A tryptophan sits on one of the helices of our target, an EVE domain-containing protein from unclassified Candidatus Bathyarchaeota. The site around it takes in helices rich in glutamate and glutamine, along with some neighbouring strands and loops.

Here is the target: MFPAGYILRIKHREWVQQVFDSMSYYTSIYRKWATGQIIIFAHKTDKGDSFIGFGIIGTTREFADLSEEEKRLCEQHGWKTAIDLTFMKKFSKPLPVKETFLAETLRRGKFLHGLALDDSQIRELLSQAGE

And here is our starting binder, a nanobody: QVQLVESGGGVVQAGGSLRLSCAASGSIFIPESMAWYRQAPGNVRRLVAAIYVLRGRLNYEDSVRGRFTISRDNAENTVSLQMNSLKPEDTAIYYCNVLYWLKNDDDLHESWGQGTQVTVSS

Backbone model:
């Protein structure tokens, strides 16, 4: 089954800046990334873990194809893949994960980072975020 | 930490050109972005042009698009702003800005230059 998208976490506030500036997300997670998949970005806010925006995958690049600066950054953090987005949008208000259907997944201790989502799940999250 | 030194400001007639330069020195760093901001009297500091280094993306304020060109010397960590067809409304203090990472540090750091005055006469 082919997922419609994924949740990807951004750990530090400063990395939110990087992701939206470069429209690229660096990761060590192995997935069969595909053009057109939707990434829902999660980040911890004062209201807990929250969805803060989304993007659409354009392409991915492996370590060998990264620029010099990207390679240095990725070596520092153990990242191997760049996910390049063709579109990104921040939500006007963060959507706390606990207010979504994923609240139980979080309570059961499952990791959200890299979690695959189907079409209906993505539509529900985007609709709830006002998209 | 990283220190920034701007140069190239001055007084120029409308229609003229200036080239601003900003040299980064200090600690070894990985730039996230290099940018020029400006602040006219009585106004907030605003972005003029940026290079988002990891992908080489360029962004320009609409009012300078086609007249200003931001560029970067990768080897020397220097960012420049070529300003052509200058107008009196371009008069402002121009500031260099760099966002960067240091080795073994997840935090994104920010440095500003002290600013260089650009004055465009009618």
């Amino acid at each position: 089954m082919f997922p419609a998208g994924y949740i990807l976490r951004i750990k530090h506030r400063e990395w939110v800046q990087q992701v939206f500036d470069s429209m690229s997300y660096y990761t060590s997670i192995y997935r069969k990334w595909a053009t057109g998949q939707i990434i829902i970005f999660a980040h911890k806010t004062d209201k807990g873990d929250s969805f803060i925006g989304f993007g659409i995958i354009g392409t991915t690049r492996e370590f060998a194809d990264l620029s010099e600066e990207e390679k240095r950054l990725c070596e520092q953090h153990g990242w191997k893949t760049a996910i390049d987005l063709t579109f990104m949008k921040k939500f006007s208000k963060p959507l706390p994960v606990k207010e979504t259907f994923l609240a139980e997944t979080l309570r059961r201790g499952k990791f959200l980072h890299g979690l695959a989502l189907d079409d209906s799940q993505i539509r529900e999250l985007l609709s709830q975020a006002g998209e | 930490q990283v220190q920034l030194v701007e140069s190239g400001g001055g007084v120029v007639q409308a229609g003229g050109s200036l080239r601003l330069s900003c040299a980064a020195s200090g600690s070894i760093f990985i730039p996230e972005s290099m940018a020029w901001y400006r602040q006219a009297p009585g106004n907030v500091r605003r972005l003029v042009a940026a290079i988002y280094v990891l992908r080489g993306r360029l962004n320009y304020e609409d009012s300078v698009r086609g007249r200003f060109t931001i560029s970067r010397d990768n080897a020397e960590n220097t960012v420049s702003l070529q300003m052509n067809s200058l107008k009196p409304e371009d008069t402002a203090i121009y500031y260099c800005n760099v966002l960067y990472w240091l080795k073994n540090d997840d935090d994104l750091h920010e440095s500003w230059g002290q600013g260089t005055q650009v004055t465009v006469s009618s």

Residues are numbered sequentially along each chain, without an antibody numbering scheme. Every structure and outcome we discuss comes from computer prediction, and none has been measured.

In the starting model, the nanobody's CDR3 lies against that tryptophan, Trp15, and the nearby target residues Glu14, Gln17 and Gln18. CDR2 covers the target's stretch from Asp21 to Tyr26 and reaches across to Asp84, while CDR1 meets the helix carrying Arg72 and Leu73. We compare each variant with the running best, which to begin with is this design.

## Variant 1: L99W

In the presence of L99W, predicted binding to the target appears enhanced. The binder's Leu99, in CDR3, rests against the target's Gln17, whereas the tryptophan lies against Gln18. A broad indole ring offers a glutamine more surface than leucine does, which may account for the gain.

There are adjustments elsewhere too. The binder's Glu32 moves away from the target's Asp21, easing a pairing of like charges. In CDR2, Tyr52 picks up the target's Ser22, and Arg55 gains contact with Met23 and a hydrogen bond to the backbone of Leu85, though Val53 lets go of Glu69. We carry L99W forward.

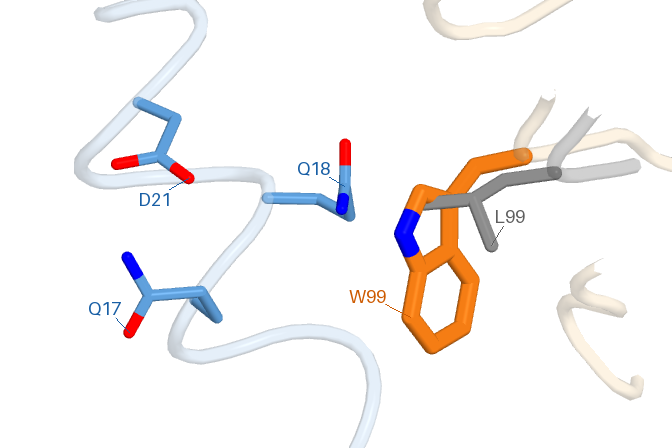
L99W beside the target's Gln17, Gln18 and Asp21, with the old side chain in gray, the new one in orange and target residues in blue. The close-ups each come from a single predicted structure, whose polar contacts are dashed; the description keeps to bonds found in a majority of the models.

## Variant 2: P31I+D105E

The computed effect of P31I+D105E on binding is strongly favorable. In CDR1, Pro31 only grazes the target's Glu69, and the isoleucine finds no lasting partner. In CDR3, aspartate and glutamate at position 105 make the same backbone hydrogen bond to the target's Gln76.

So the mutated side chains explain little directly. Nearby, the binder's Phe29 settles against the target's Arg72 and Gln76, while Ile30 loses its contact with Leu73. Removing a proline may let CDR1 sit differently, but we cannot divide the credit between the mutations. Both join the running best.

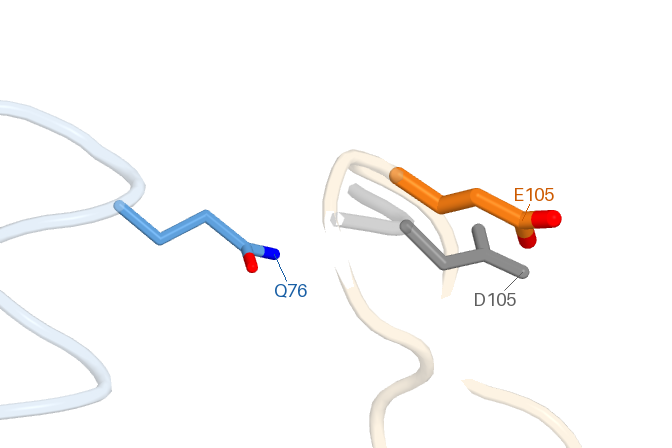
D105E, shown with the target's Gln76.

## Variant 3: D107S

Of the two, the running best and the D107S variant, neither is predicted to be the better binder. Asp107, in the binder's CDR3, hydrogen-bonds to the target's His12 but also sits near the negative charge of Glu14. Serine just brushes Glu14 and Trp15. Giving up a hydrogen bond and relieving a repulsion may roughly cancel. We keep the aspartate.

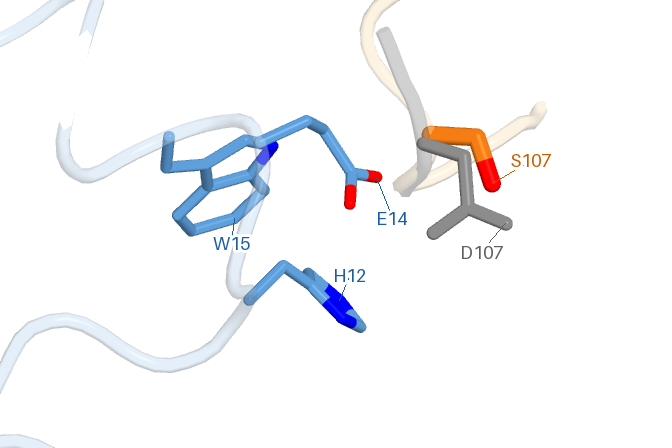
D107S near the target's His12, Glu14 and Trp15.

## Variant 4: R55H

Versus the running best, the R55H variant is expected to be the weaker binder. Arg55 extends from CDR2 along the target's Met23, Ser24 and Asp84. It forms a salt bridge with Asp84 and hydrogen-bonds to the backbone of Ser22, Met23 and Leu85.

Histidine engages only Ser24, through close contact and a hydrogen bond. Being shorter and mostly uncharged, it probably cannot replace the network that arginine makes in this design. Arg55 stays.

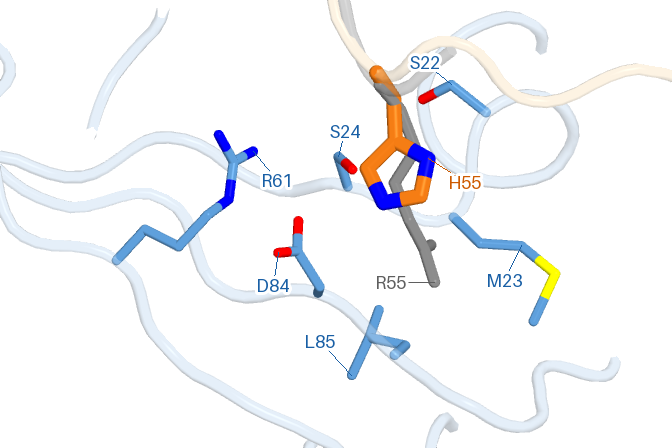
R55H among the target's Ser22, Met23, Ser24, Arg61, Asp84 and Leu85.

## Variant 5: S33D+L54I

The S33D+L54I variant is predicted to show much weaker binding than the running best. Beforehand, the binder's Ser33, in CDR1, lightly touches the target's Gln18, and Leu54, in CDR2, nestles against Tyr26, Glu69 and Glu70.

The variant cannot be placed reliably on the target, so we have no new contacts to read. Aspartate brings negative charge toward an already acidic site, and isoleucine moves the side chain's branch next to the backbone. Either could be responsible, and we keep neither.

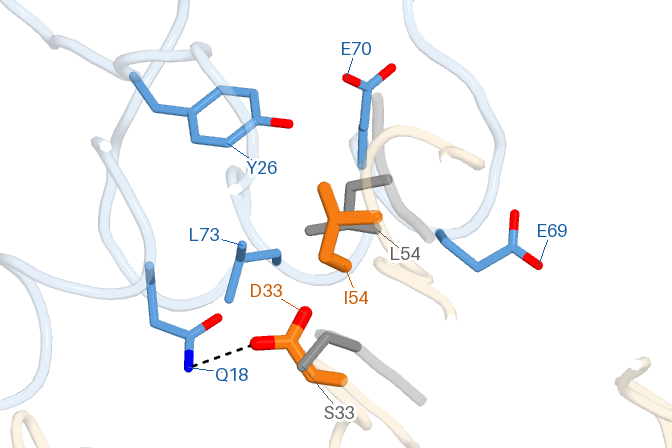
L54I and S33D, with the target's Gln18, Tyr26, Glu69, Glu70 and Leu73.

## Variant 6: R57Y

Carrying R57Y, the nanobody is a weaker predicted binder than the running best. Arg57, in CDR2, hydrogen-bonds to the backbone of the target's Asp21 and lies along Ser22 and Met23. Tyrosine makes only glancing contact with Asp21, and the binder's Arg55 also loses its salt bridge to the target's Asp84.

A flexible side chain tipped with hydrogen-bond donors seems to suit this stretch of backbone better than a rigid ring. We retain Arg57.

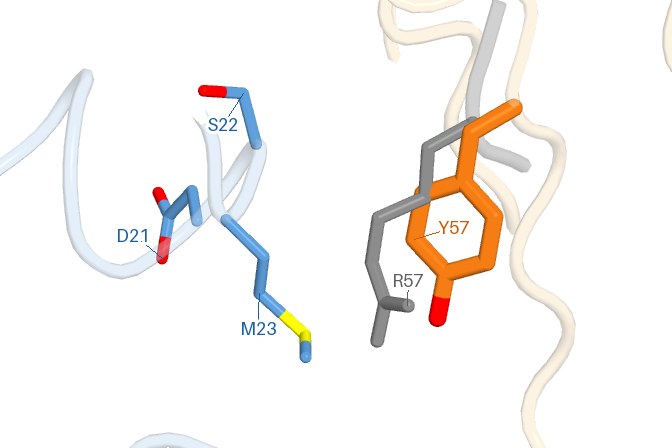
R57Y alongside the target's Asp21, Ser22 and Met23.

## Variant 7: L54I+E105T

In the presence of L54I+E105T, modelled binding appears greatly diminished. Isoleucine at 54 still meets the target's Glu69 and Glu70, but trades Tyr26 for Leu73. Threonine at 105 preserves the backbone hydrogen bond to Gln76. The binder's Ile30 also shifts from the target's Glu69 to Leu73.

We have now seen L54I in two poor variants, which makes it a suspect. It has a companion each time, however, so the case is unproven. The running best is unchanged.

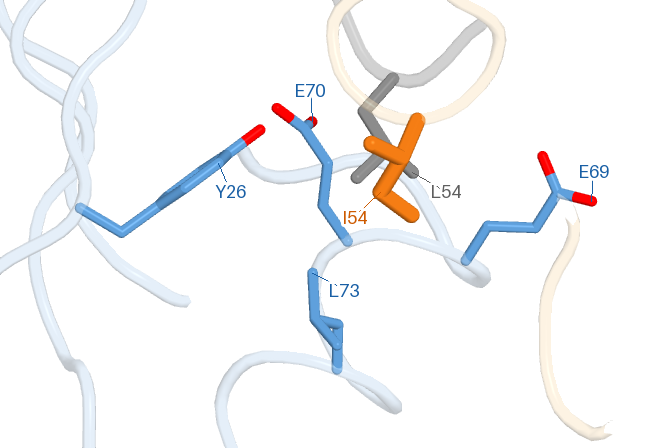
L54I against the target's Tyr26, Glu69, Glu70 and Leu73.

## Variant 8: R55G

The predicted effect of R55G on binding is detrimental. Glycine has no side chain, so the salt bridge to the target's Asp84 and the hydrogen bonds to Ser22, Met23 and Leu85 disappear. What remains is faint contact with Ser24, Tyr26, Arg61 and Glu70.

The binder's Arg57 also slips off the target's Ser22, and a hydrogen bond gained between Asp106 and the target's His77 apparently does not compensate. As with histidine, losing arginine's network looks costly in this design, so we leave it in place.

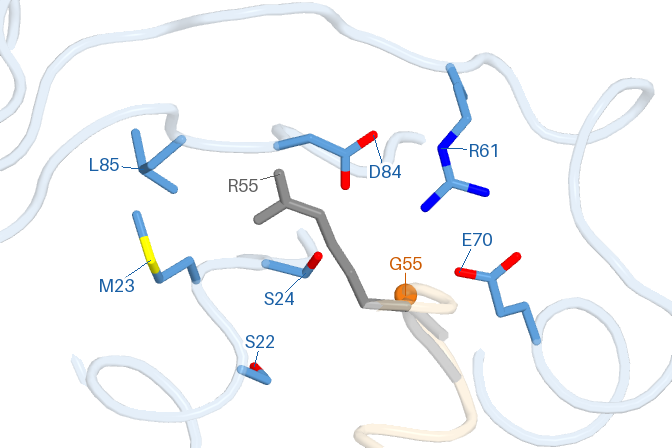
R55G, with the target's Ser22, Met23, Ser24, Arg61, Glu70, Asp84 and Leu85.

## Variant 9: L54V

Of the two, the running best and the L54V variant, the better predicted binder is the running best, by a wide margin. Valine keeps the target's Tyr26 and Glu70 and exchanges Glu69 for Leu73. Next door, the binder's Arg55 loses its hydrogen bonds to the backbone of Ser22 and Met23 and comes close to the target's positively charged Arg61.

Here position 54 is changed alone. Valine, like isoleucine, branches right beside the backbone, and we might infer that this compact shape seats CDR2 poorly. We set it aside.

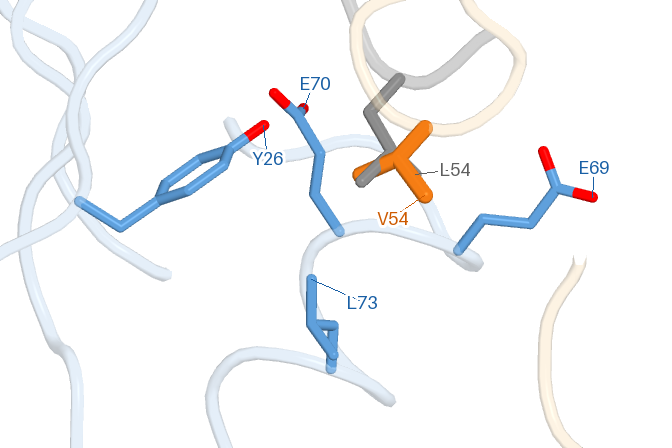
L54V beside the target's Tyr26, Glu69, Glu70 and Leu73.

## Variant 10: L54R

Versus the running best, the L54R variant is expected to be the stronger binder. Arginine keeps leucine's contact with the target's Tyr26, leaves Glu69 and Glu70, and stretches to Ser22 and Ser24, hydrogen-bonding to the Ser24 backbone.

Its neighbours in the binder adjust. Val53 takes over the contact with the target's Glu69, and Ile30 regains Leu73. Arg55 gains a backbone hydrogen bond with Glu70 but gives up its salt bridge to Asp84.

You might expect an arginine here to pair with a glutamate, yet the model shows no such bridge. The benefit more likely comes from its reach and its hydrogen bond to the strand. L54R joins the running best.

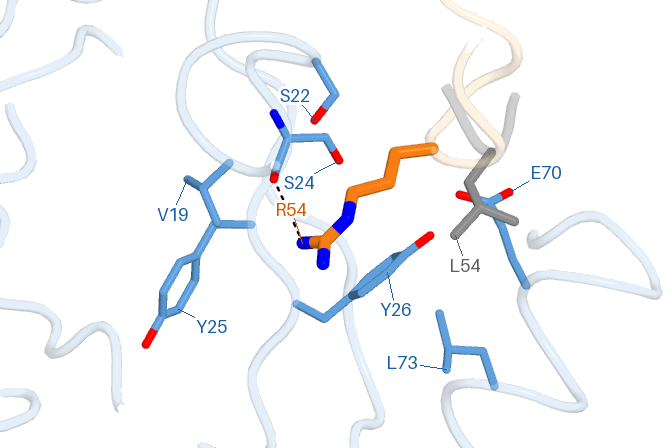
L54R amid the target's Val19, Ser22, Ser24, Tyr25, Tyr26, Glu70 and Leu73.

## Variant 11: Y52E

The Y52E variant is predicted to show far weaker binding than the running best. Tyr52, in CDR2, lies against the target's Asp21 and Ser22. With glutamate there, no dependable arrangement of the complex emerges. The mutation removes an aromatic surface and would put a negative charge near Asp21, and either might hurt. We keep the tyrosine.

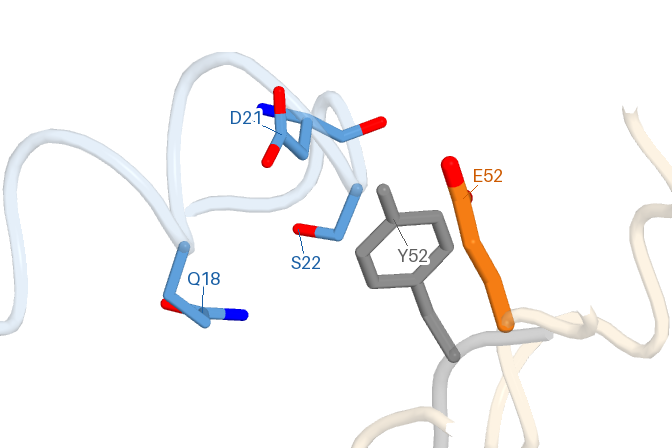
Y52E near the target's Gln18, Asp21 and Ser22.

## Variant 12: R55N

Carrying R55N, the nanobody is computed to bind about as well as the running best. Asparagine retains the contact with the target's Asp84 and the backbone hydrogen bond with Glu70. It loses Ser24 and the hydrogen bond to Leu85, and touches Arg61 instead.

Why is this tolerated when histidine and glycine are not? Those variants have leucine at 54. With Arg54 now holding the strand and the salt bridge already gone, Arg55 may have less to lose, though asparagine could also simply fit better. With no gain, we stay with Arg55.

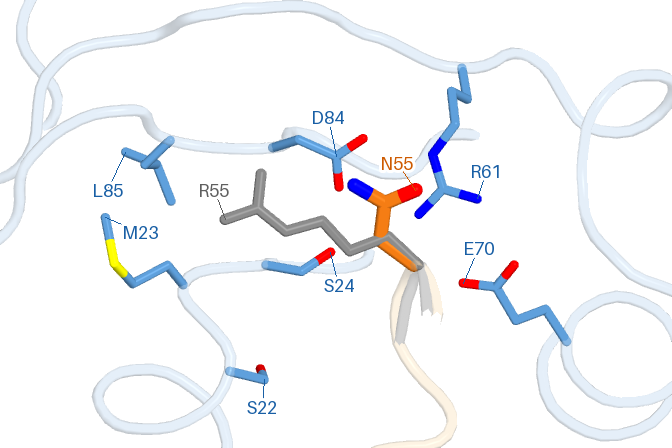
R55N, shown with the target's Ser22, Met23, Ser24, Arg61, Glu70, Asp84 and Leu85.

## Variant 13: I30V+W99E

In the presence of I30V+W99E, predicted binding appears sharply diminished. In the running best, the binder's Ile30 leans on the target's Glu69, Arg72 and Leu73, and Trp99 covers Glu14 and Gln18. The variant's position on the target is too uncertain to interpret.

Valine trims the CDR1 side chain, while glutamate replaces a large ring with a negative charge near Glu14. The second looks more drastic, but we cannot separate their effects. Neither is kept.

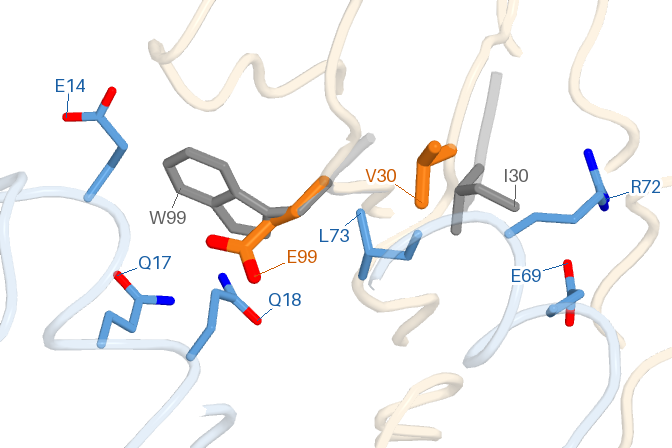
I30V and W99E, laid onto the earlier design's pose, with the target's Glu14, Gln17, Gln18, Glu69, Arg72 and Leu73.

## Variant 14: Y52N

The modelled effect of Y52N on binding is severely detrimental. Where tyrosine rests on the target's Asp21 and Ser22, asparagine leaves us without a trustworthy complex. Asparagine is neutral, so charge repulsion cannot explain both substitutions at this position. What they share is the loss of the ring, whose bulk probably supports the interface or the shape of CDR2. Tyr52 remains.

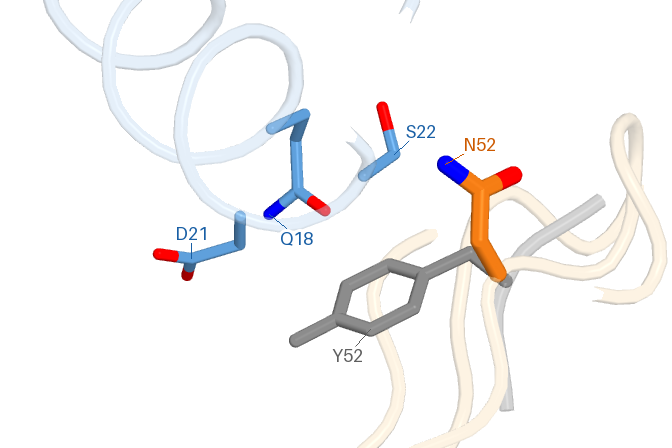
Y52N, laid onto the earlier design's pose, beside the target's Gln18, Asp21 and Ser22.

## Variant 15: E32T+R57Y

Of the two, the running best and the E32T+R57Y variant, the running best is predicted to bind far better. The binder's Glu32, in CDR1, touches the target's Gln18, and Arg57 holds the stretch from Asp21 to Met23. After the mutations, the model settles on no convincing placement.

R57Y alone is unfavorable in the earlier design, so it plausibly contributes. The larger drop here could reflect E32T or the new Arg54 background. We keep neither mutation.

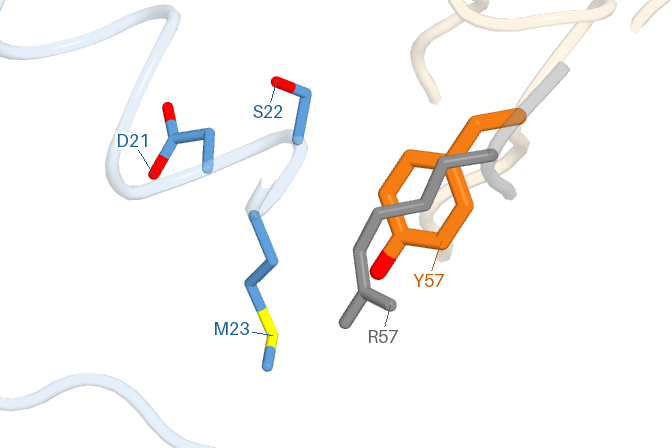
R57Y with the target's Asp21, Ser22 and Met23.

## What this target wants

The best design overall carries P31I+L54R+L99W+D105E. It is predicted to bind far better than the starting nanobody, and its interface is modelled with confidence.

Here is its sequence: QVQLVESGGGVVQAGGSLRLSCAASGSIFIIESMAWYRQAPGNVRRLVAAIYVRRGRLNYEDSVRGRFTISRDNAENTVSLQMNSLKPEDTAIYYCNVWYWLKNEDDLHESWGQGTQVTVSS

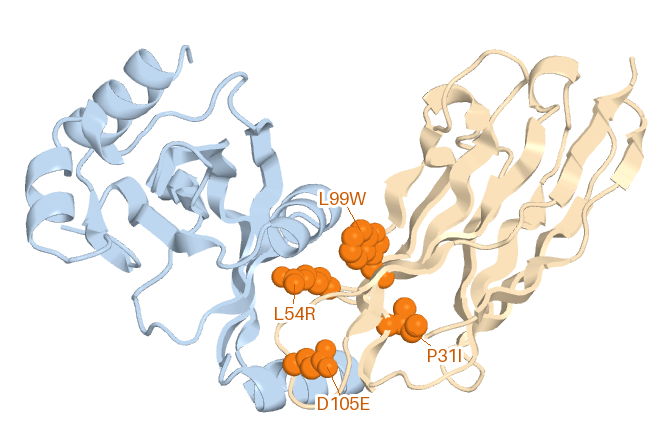
The whole final complex, with the target in pale blue, the binder in pale orange and the side chains that differ from the start as orange spheres.

The predictions favor a CDR2 that follows the target from Asp21 to Tyr26. That means an aromatic ring at binder position 52 and long hydrogen-bond donors at 54 and 57, where arginines reach the target's backbone. Position 55, facing the target's Asp84, prefers arginine to histidine or glycine when 54 is leucine, and accepts asparagine when 54 is arginine.

In CDR3, they favor tryptophan at 99, over the target's Glu14 and Gln18, while 107 takes aspartate or serine equally. Ile31 and Glu105 are supported only as a pair. Other modelled contacts are never tested singly: the binder's Phe29 and Ile30 lie on the helix around the target's Arg72, Trp101 and Leu108 flank Trp15, Asp106 bridges to Lys11, and the CDR3 backbone bonds to Gln76.

The predictions argue against glutamate or asparagine at 52, tyrosine at 57, and valine, perhaps also isoleucine, at 54. New acidic residues at 33 and 99 deserve caution too, though that evidence comes from paired mutations. Above all, they favor side chains large enough to cover this polar surface and long enough to hydrogen-bond to its backbone.